# Reading an antibody interface on an anti-sigma factor antagonist

The target is an anti-sigma factor antagonist from Candidatus Venteria ishoeyi, possibly just one domain of it. Its site spans helices and neighbouring loops, mixing hydrophobic side chains with serines and an aspartate.

Target sequence: MKFHYEQHGNIDLVALSGQLVMANASEIREALKPIIEAGQGKLILNLADVNFMDSSGLSVLISALKAIREKQGEVVLTQITGSVQALIELTQLHQVFKLFADDPAALAYFQNLP

Starting antibody Fv: VH: EVQLVQSGAEVKKPGESLKISCKGSGYFDDDDFIHWVRQAPGQRLEWMGSIFVLPGKPAYNQKFKDRFVFSLDTSVSTAYLQISSLKAEDTAVYYCARDTFFGFVYWGQGTTVTVSS VL: DIQMTQSPSSVSASVGDRVTITCSASQGIGDYLNWYQQKPGKAPKLLIYHADILQSGVPSRFSGSGSGTDFTLTISSLQPEDFATYYCQYSYLILATFGGGTKLEIK

A model of the two together, with the target as the first chain:
Amino acid sequence: MKFHYEQHGNIDLVALSGQLVMANASEIREALKPIIEAGQGKLILNLADVNFMDSSGLSVLISALKAIREKQGEVVLTQITGSVQALIELTQLHQVFKLFADDPAALAYFQNLP
Amino acid sequence: EVQLVQSGAEVKKPGESLKISCKGSGYFDDDDFIHWVRQAPGQRLEWMGSIFVLPGKPAYNQKFKDRFVFSLDTSVSTAYLQISSLKAEDTAVYYCARDTFFGFVYWGQGTTVTVSS
Amino acid sequence: DIQMTQSPSSVSASVGDRVTITCSASQGIGDYLNWYQQKPGKAPKLLIYHADILQSGVPSRFSGSGSGTDFTLTISSLQPEDFATYYCQYSYLILATFGGGTKLEIK
């Protein structure tokens, strides 16, 4: 599992790649924590290169959501593909997370917030 | 630490309804799944479906899409199974279980339902 | 639609015996397989998750193995309290499917 972080103004963009499963969930959760704590409550999680996720991976996404909501922020997901899209539909997480086709759309969303 | 306590045994007639409660000793986590499992006398465990706490939306085994409704009240840490138009074949023990992504670690004690004329 | 097939349906064994129970999935399920023990009148108890990881508090005489479609639960030295019914279960996200169970009886 690989982790890439960029800042776009006051917006944090994190790209994950590989599998998000029990074996690495704790590592990814701990990597996200300082980014959320230091950030301005605007987080993009790019999942383009995430090829598999289980319940432990889902828990990482939910922990990020809870942490960012504590500072009145929001996390959105971008570039959902294949098996991860099927997972989102199966769990109905599209009712909880905003999904964008690509990072530019998510950046525009955050840039237009009050 | 987390215990699931189910409502007591029910004796019902065909055509009646019932609602089984499953109360947790603490709040349900957003990433929890609450599952319902049926076991008819002398039979195997049968998965009925689950409800994902965060969106609060149920998913059903196709066999249980009719007459069975799962719901949550997170304010009182309670999951519910409602069964309408009871049939004799609904006679079983009904379990709730909490899935914390390491399998079904926490189970209710079971609610025995008897449907007889 | 994943089907889980357990065998044997029952086993007769003595204290101290090594017992092996198998579970087969109708298609590949990775390691998303759990094992449960159930005694009469009681809720099931989780023994093994992710095919081979022992749940906290479960004796080390229990072990699991397998991946893909074929899985095994092993009890290395049977104890009196191990006489019960054992279930395998596929579990992934909101979905689950139990096997038919294996009743372990005293010989």
């Amino acid at each position: 599992m690989k982790f890439h972080y960029e800042q776009h103004g006051n917006i944090d963009l994190v790209a994950l790649s590989g599998q998000l499963v029990m074996a690495n969930a704790s590592e990814i959760r701990e990597a996200l924590k300082p980014i959320i704590e230091a950030g301005q409550g605007k987080l993009i999680l790019n999942l383009a290169d995430v090829n598999f996720m289980d319940s432990s991976g889902l828990s990482v996404l939910i922990s990020a959501l809870k942490a960012i909501r504590e500072k009145q922020g929001e996390v959105v997901l971008t570039q959902i593909t294949g098996s991860v899209q099927a997972l989102i539909e199966l769990t109905q997480l599209h009712q909880v997370f905003k999904l964008f086709a690509d990072d530019p759309a998510a950046l525009a969303y955050f840039q237009n917030l009050p | 630490e987390v215990q699931l306590v189910q409502s007591g045994a029910e004796v019902k007639k065909p055509g009646e309804s019932l609602k089984i409660s499953c109360k947790g000793s603490g709040y349900f986590d957003d990433d929890d799944f609450i599952h319902w499992v049926r076991q008819a006398p002398g039979q195997r465990l049968e998965w009925m479906g689950s409800i994902f706490v965060l969106p609060g939306k149920p998913a059903y085994n196709q066999k249980f899409k009719d007459r069975f409704v799962f719901s949550l009240d997170t304010s009182v840490s309670t999951a519910y199974l409602q069964i309408s138009s009871l049939k004799a074949e609904d006679t079983a023990v009904y379990y709730c279980a909490r899935d914390t992504f390491f399998g079904f670690v926490y189970w209710g004690q079971g609610t025995t339902v008897t449907v007889s004329s | 639609d994943i089907q889980m097939t357990q065998s044997p349906s029952s086993v007769s064994a003595s204290v101290g015996d090594r017992v092996t129970i198998t579970c087969s999935a109708s298609q590949g399920i990775g390691d998303y397989l759990n094992w449960y023990q159930q005694k009469p009148g009681k809720a099931p108890k989780l023994l093994i998750y992710h095919a081979d990881i022992l749940q906290s508090g479960v004796p080390s005489r229990f072990s699991g193995s397998g991946s893909g479609t074929d899985f095994t639960l092993t009890i290395s030295s049977l104890q009196p309290e191990d006489f019960a019914t054992y279930y395998c279960q596929y579990s992934y996200l909101i979905l689950a499917t139990f096997g038919g169970g294996t009743k372990l009886e005293i010989k």

Every structure and binding outcome here comes from computation, and nothing has been measured. Numbering runs sequentially along each chain. Antibody residues are marked heavy or light, and each mutant is compared with the parent, the best design so far.

## The serine patch

Which direction does binding move with heavy Phe101→Ala?

Prediction: upward. In CDR-H3, the phenylalanine lies against target Ser55, Ser56 and Ser59, while alanine reaches only Ser55. Heavy Lys57 also loses target Gln95. A bulky hydrophobic ring may suit this polar patch poorly. This mutant becomes the parent.

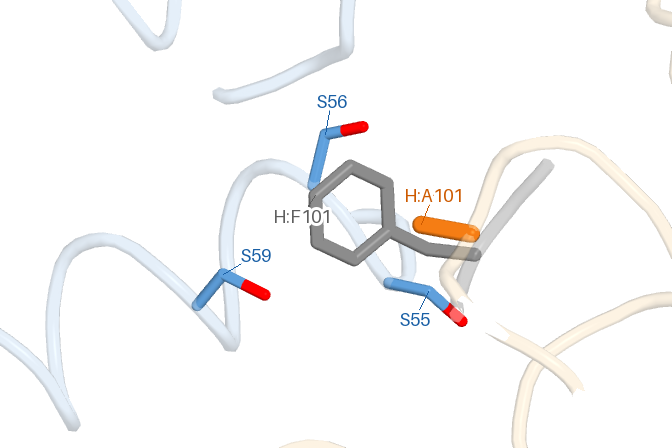
Heavy Phe101→Ala beside target Ser55, Ser56 and Ser59, with the old side chain gray, the new one orange and target residues blue. In every panel, a dashed line is a polar contact in that particular model; the text counts only contacts that most of the models share.

## The Phe52–Asp54 loop and nearby helices

Does the antibody bind better with light Tyr92→Pro?

Prediction: no, much worse. This CDR-L3 tyrosine rests on target Phe52 and Asp54 and hydrogen-bonds to the Met53 backbone. With proline, no reliable complex emerges. Proline removes the aromatic ring and may also distort the loop.

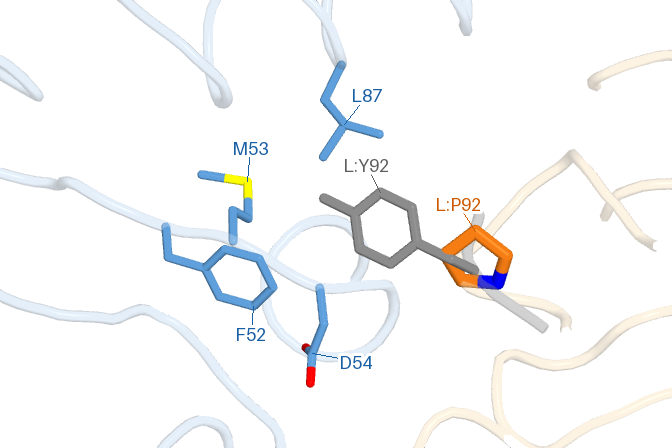
Light Tyr92→Pro with target Phe52, Met53, Asp54 and Leu87.

What does light Tyr32→Arg do to binding?

Prediction: it weakens binding greatly. This CDR-L1 tyrosine also lies against target Phe52 and Asp54, hydrogen-bonding to the latter. Arginine might seem a natural partner for aspartate, yet it only grazes Phe52, and light Ile53 loses target Met22.

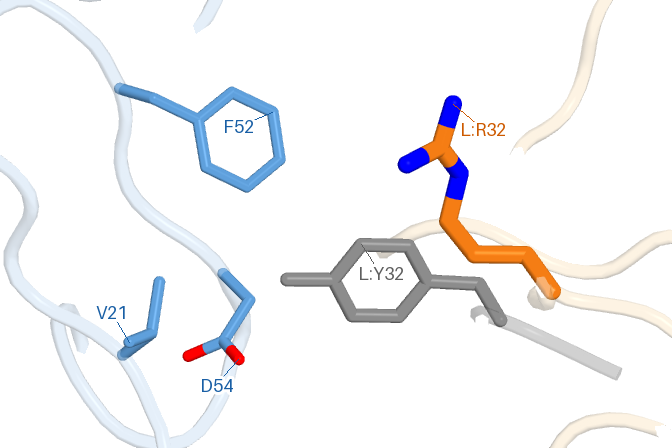
Light Tyr32→Arg with target Val21, Phe52 and Asp54.

Which way does binding move with heavy Pro55→Asn plus light Leu93→Tyr?

Prediction: sharply downward. The CDR-H2 proline skims target Thr91 and Gln92, and the CDR-L3 leucine contacts target Ser55 and Leu87. The mutant has no dependable pose. Tyrosine may crowd the leucine's space, but either substitution could be responsible.

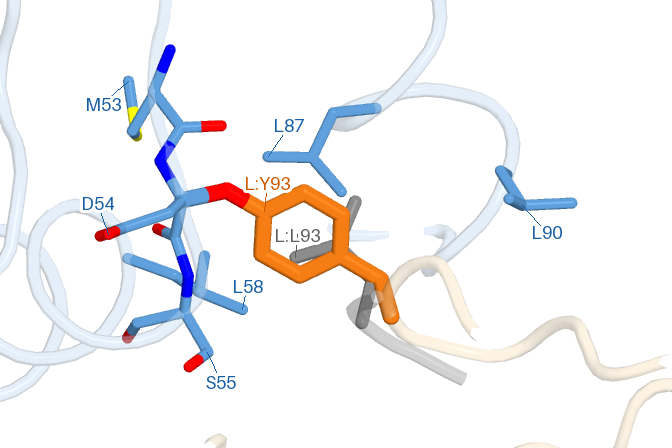
Light Leu93→Tyr with target Asp54, Ser55, Leu87 and Leu90.

Is binding better with light Leu93→Val plus light Ile94→Leu?

Prediction: yes, better. Valine keeps target Ser55 and Leu87 and adds Asp54. The new leucine keeps target Leu90 and adds Thr91, although heavy Phe52 loses target Leu58. Reshaping these aliphatic side chains plausibly improves the fit, with credit belonging to the pair. Both pass into the new parent.

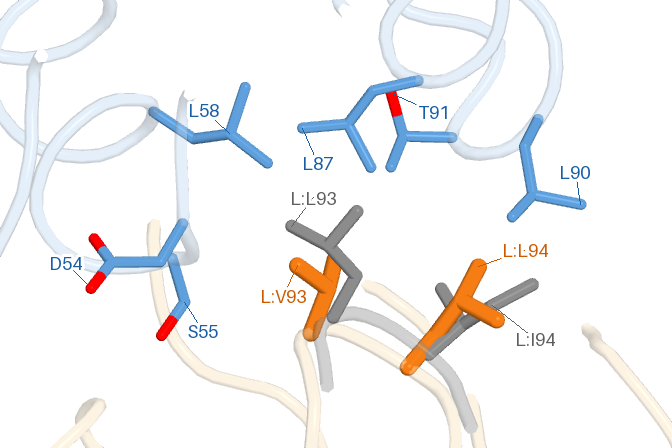
Light Leu93→Val and Ile94→Leu with target Asp54, Ser55, Leu87, Leu90 and Thr91.

What does light Tyr32→Arg do in this new parent?

Prediction: it weakens binding. Arginine again gives up the Asp54 hydrogen bond and only brushes target Phe52, and light Ile53 again loses target Met22. Light Tyr92 gains target Leu87, but the parent stays ahead.

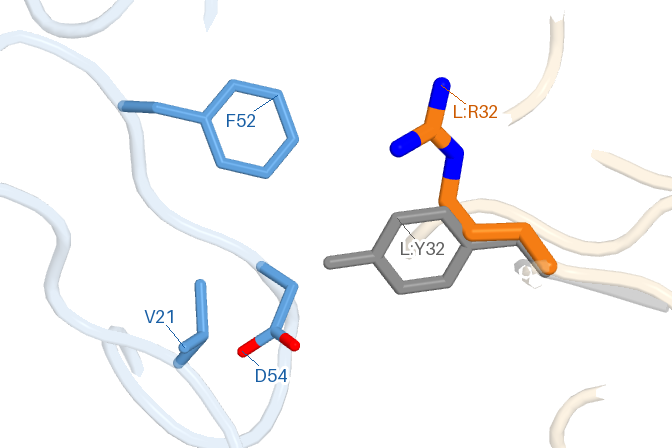
Light Tyr32→Arg with target Val21, Phe52 and Asp54.

Which direction does binding take with light Tyr32→Trp?

Prediction: steeply downward. Tryptophan preserves contact with target Phe52 and Asp54, but the hydrogen bond disappears, as does the contact between light Ile53 and target Met22. An aromatic ring alone seems insufficient here, and tyrosine's size and hydroxyl probably both matter.

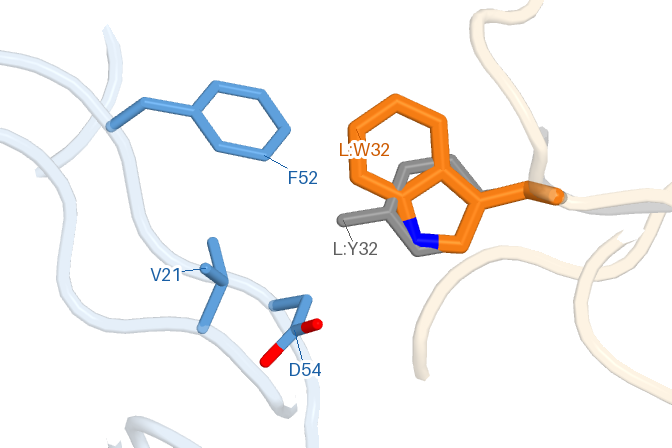
Light Tyr32→Trp with target Val21, Phe52 and Asp54.

## The Ile62–Val96 surface and the light-chain contacts

Does the antibody bind better with heavy Leu54→Thr plus heavy Lys57→Asn?

Prediction: no, worse. In CDR-H2, leucine bridges target Ile62 and Val96, whereas threonine reaches only Val96. Asparagine keeps lysine's contact with target Gln92 and adds a hydrogen bond to the Leu90 backbone. Elsewhere, heavy Asp30 gains target Lys66, heavy Phe52 loses target Ile62, and light Ile53 loses target Met22. The lost hydrophobic packing may outweigh the polar gains.

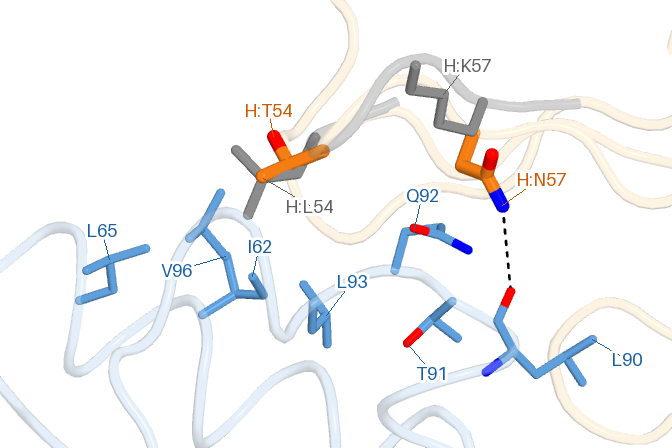
Heavy Leu54→Thr and Lys57→Asn with target Ile62, Leu90, Gln92 and Val96.

What do heavy Leu54→Tyr and light Tyr32→Leu together do to binding?

Prediction: they weaken it severely, leaving no credible pose. One puts a large ring where leucine meets target Ile62 and Val96. The other removes the ring and hydroxyl facing target Phe52 and Asp54. Their effects cannot be separated.

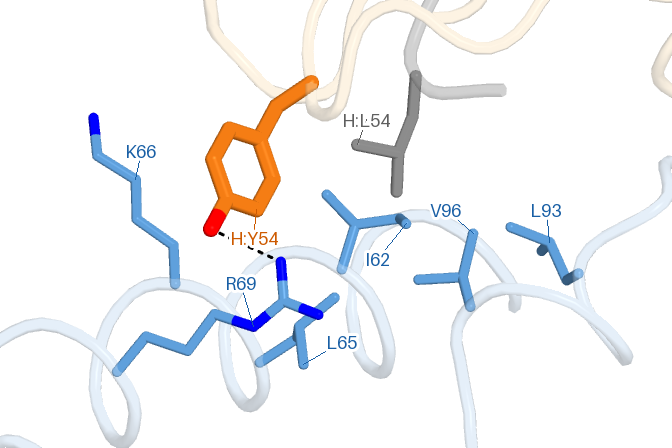
Heavy Leu54→Tyr with target Ile62, Leu65 and Val96.

Where does binding go with heavy Ala101→His plus light Val93→Gln?

Prediction: far downward. Histidine extends alanine's contact to target Ser56 and Ser59 and hydrogen-bonds to Ser55. Glutamine keeps target Leu87, trading Asp54 and Ser55 for a hydrogen bond to the Met53 backbone. Heavy Phe33 gains target Ser55 and light Tyr49 gains target Met22, while heavy Leu54 loses target Ile62. These gains do not explain the drop. Crowding, or the cost of burying polar groups, might.

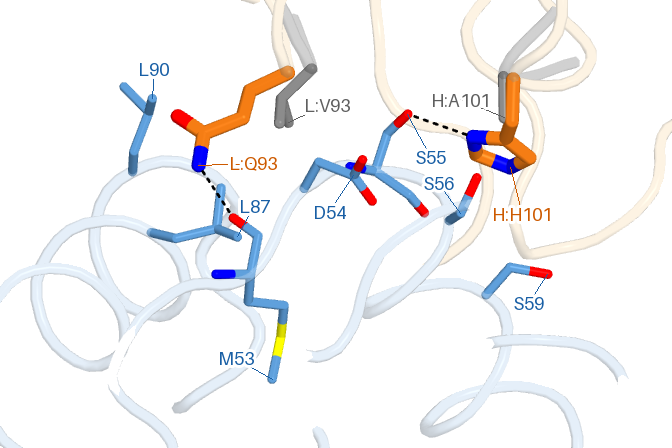
Light Val93→Gln and heavy Ala101→His with target Met53, Ser55, Ser56, Ser59 and Leu87.

Is binding better with heavy Phe52→His?

Prediction: no, worse. This CDR-H2 phenylalanine covers target Ile62, Thr91 and Leu93, and histidine keeps only Leu93. Heavy Leu54 also loses target Ile62, though heavy Pro55 gains target Val96. A smaller, more polar ring apparently suits this hydrophobic surface less well.

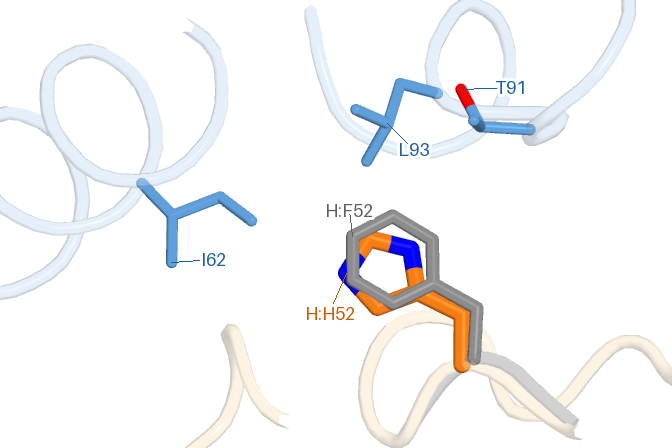
Heavy Phe52→His with target Ile62, Thr91 and Leu93.

What happens to binding with heavy Leu54→Gly plus light Tyr92→Val?

Prediction: it weakens greatly, and no convincing complex forms. Glycine removes the side chain that meets target Ile62 and Val96, while valine removes the ring against target Phe52 and Asp54. Either loss could be enough.

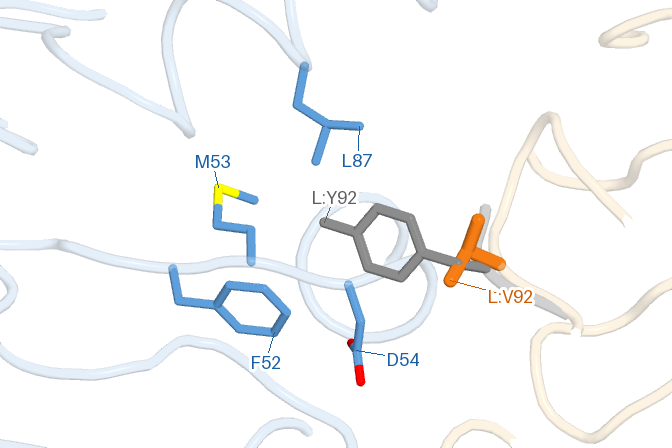
Light Tyr92→Val, laid onto the parent's pose, with target Phe52, Met53 and Asp54.

## Around Thr91, Met22 and Phe52

Which direction does binding move with heavy Phe33→Ile plus heavy Pro55→Thr?

Prediction: upward. Heavy position 33, in CDR-H1, only skims target Ser55 before and after. Proline grazes target Thr91, Gln92 and Leu93, whereas threonine hydrogen-bonds to the Thr91 backbone and rests against Gln92. Heavy Lys57 also gains target Thr91. The new bond is a plausible cause, but neither substitution is tested alone. This mutant becomes the parent.

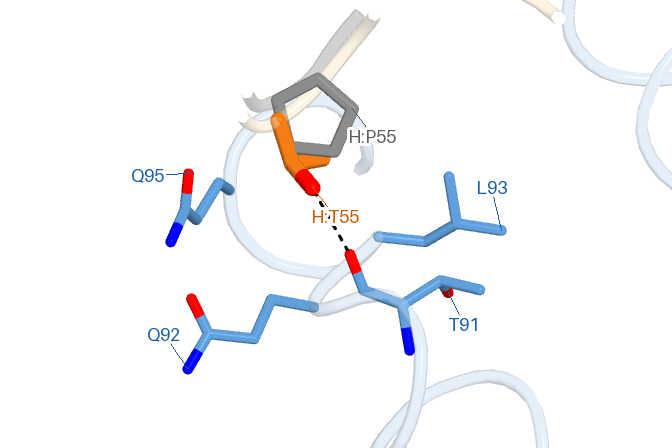
Heavy Pro55→Thr with target Thr91, Gln92 and Leu93.

Does the antibody bind better with heavy Phe102→Asn?

Prediction: no, about the same. The CDR-H3 ring lies against target Met22, which asparagine hardly reaches. That contact seems dispensable, perhaps because light His50 and Ile53 also cover Met22. The parent is retained.

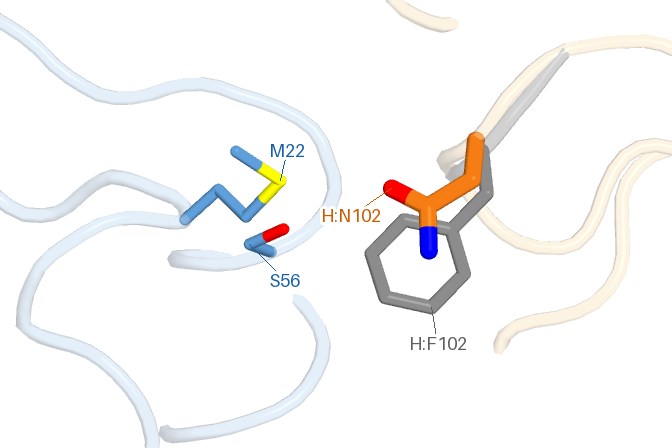
Heavy Phe102→Asn with target Met22 and Ser56.

What do heavy Leu54→Ile and light Tyr92→Phe do to binding?

Prediction: nothing notable; binding holds steady. Isoleucine keeps target Ile62 and Val96. Phenylalanine keeps target Phe52 and Asp54 but loses the Met53 backbone bond. Heavy Thr55 gains target Leu93, and light Val93 gains target Ser55. At light 92 the ring appears to matter more than the hydroxyl, although compensation is possible. The parent stays.

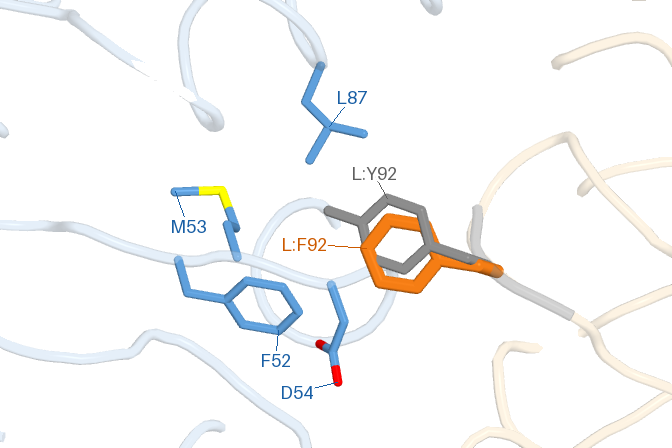
Light Tyr92→Phe with target Phe52, Met53 and Asp54.

Which way does binding move with heavy Asp30→Phe plus heavy Thr55→Gln?

Prediction: sharply downward, with no trustworthy pose. Phenylalanine replaces a CDR-H1 acid that lightly touches target Ile62 and Lys66. Glutamine may be too long to reproduce threonine's bond to the target Thr91 backbone. Neither can be singled out.

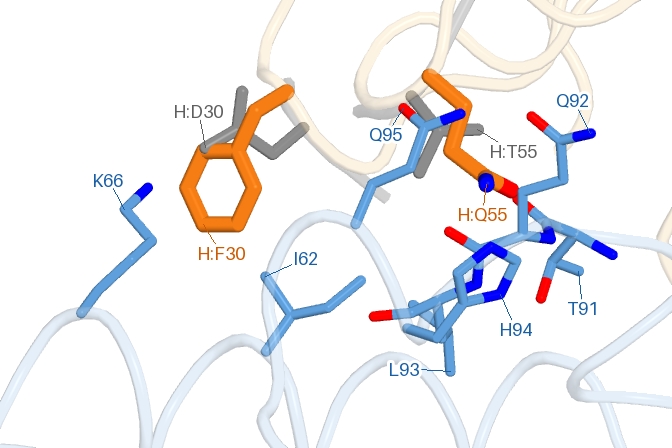
Heavy Thr55→Gln and Asp30→Phe, laid onto the parent's pose, with target Ile62, Lys66, Thr91 and Gln92.

## The whole interface

The best design carries heavy Phe33→Ile, Pro55→Thr and Phe101→Ala with light Leu93→Val and Ile94→Leu. It is predicted to bind far better than the starting antibody, with a confidently modelled interface.

Best design: VH: EVQLVQSGAEVKKPGESLKISCKGSGYFDDDDIIHWVRQAPGQRLEWMGSIFVLTGKPAYNQKFKDRFVFSLDTSVSTAYLQISSLKAEDTAVYYCARDTAFGFVYWGQGTTVTVSS VL: DIQMTQSPSSVSASVGDRVTITCSASQGIGDYLNWYQQKPGKAPKLLIYHADILQSGVPSRFSGSGSGTDFTLTISSLQPEDFATYYCQYSYVLLATFGGGTKLEIK

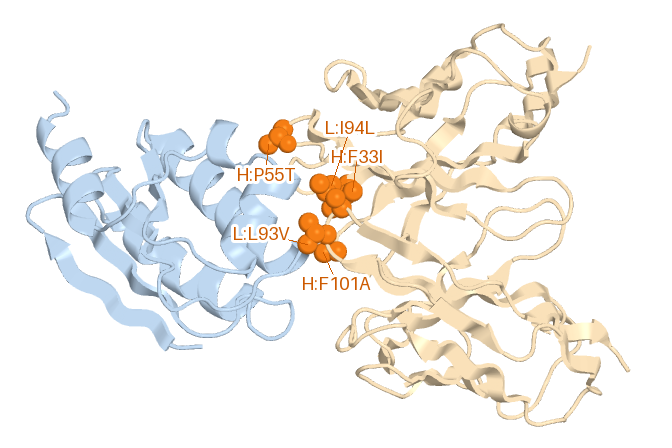
The final complex, with the target pale blue, the antibody pale orange and side chains that differ from the start as orange spheres.

What does this target want? Against its Phe52–Asp54 loop, the predictions favor tyrosine at light 32, hydrogen-bonded to Asp54, and an aromatic ring at light 92. Along target Leu87, Leu90 and Thr91, they favor valine at light 93 with leucine at light 94. The hydrophobic surface of target Ile62, Leu93 and Val96 suits phenylalanine at heavy 52 and leucine or isoleucine at heavy 54.

Threonine at heavy 55, favored alongside isoleucine at heavy 33, reaches the target Thr91 backbone. The target's serine patch favors a small residue at heavy 101, with heavy Asp31 bonding to Ser59, though that aspartate is never varied. Heavy 102 tolerates asparagine.

The predictions argue against replacing light Tyr32, removing the ring at light 92, putting bulk at heavy 101, and trading hydrophobic packing for extra hydrogen bonds.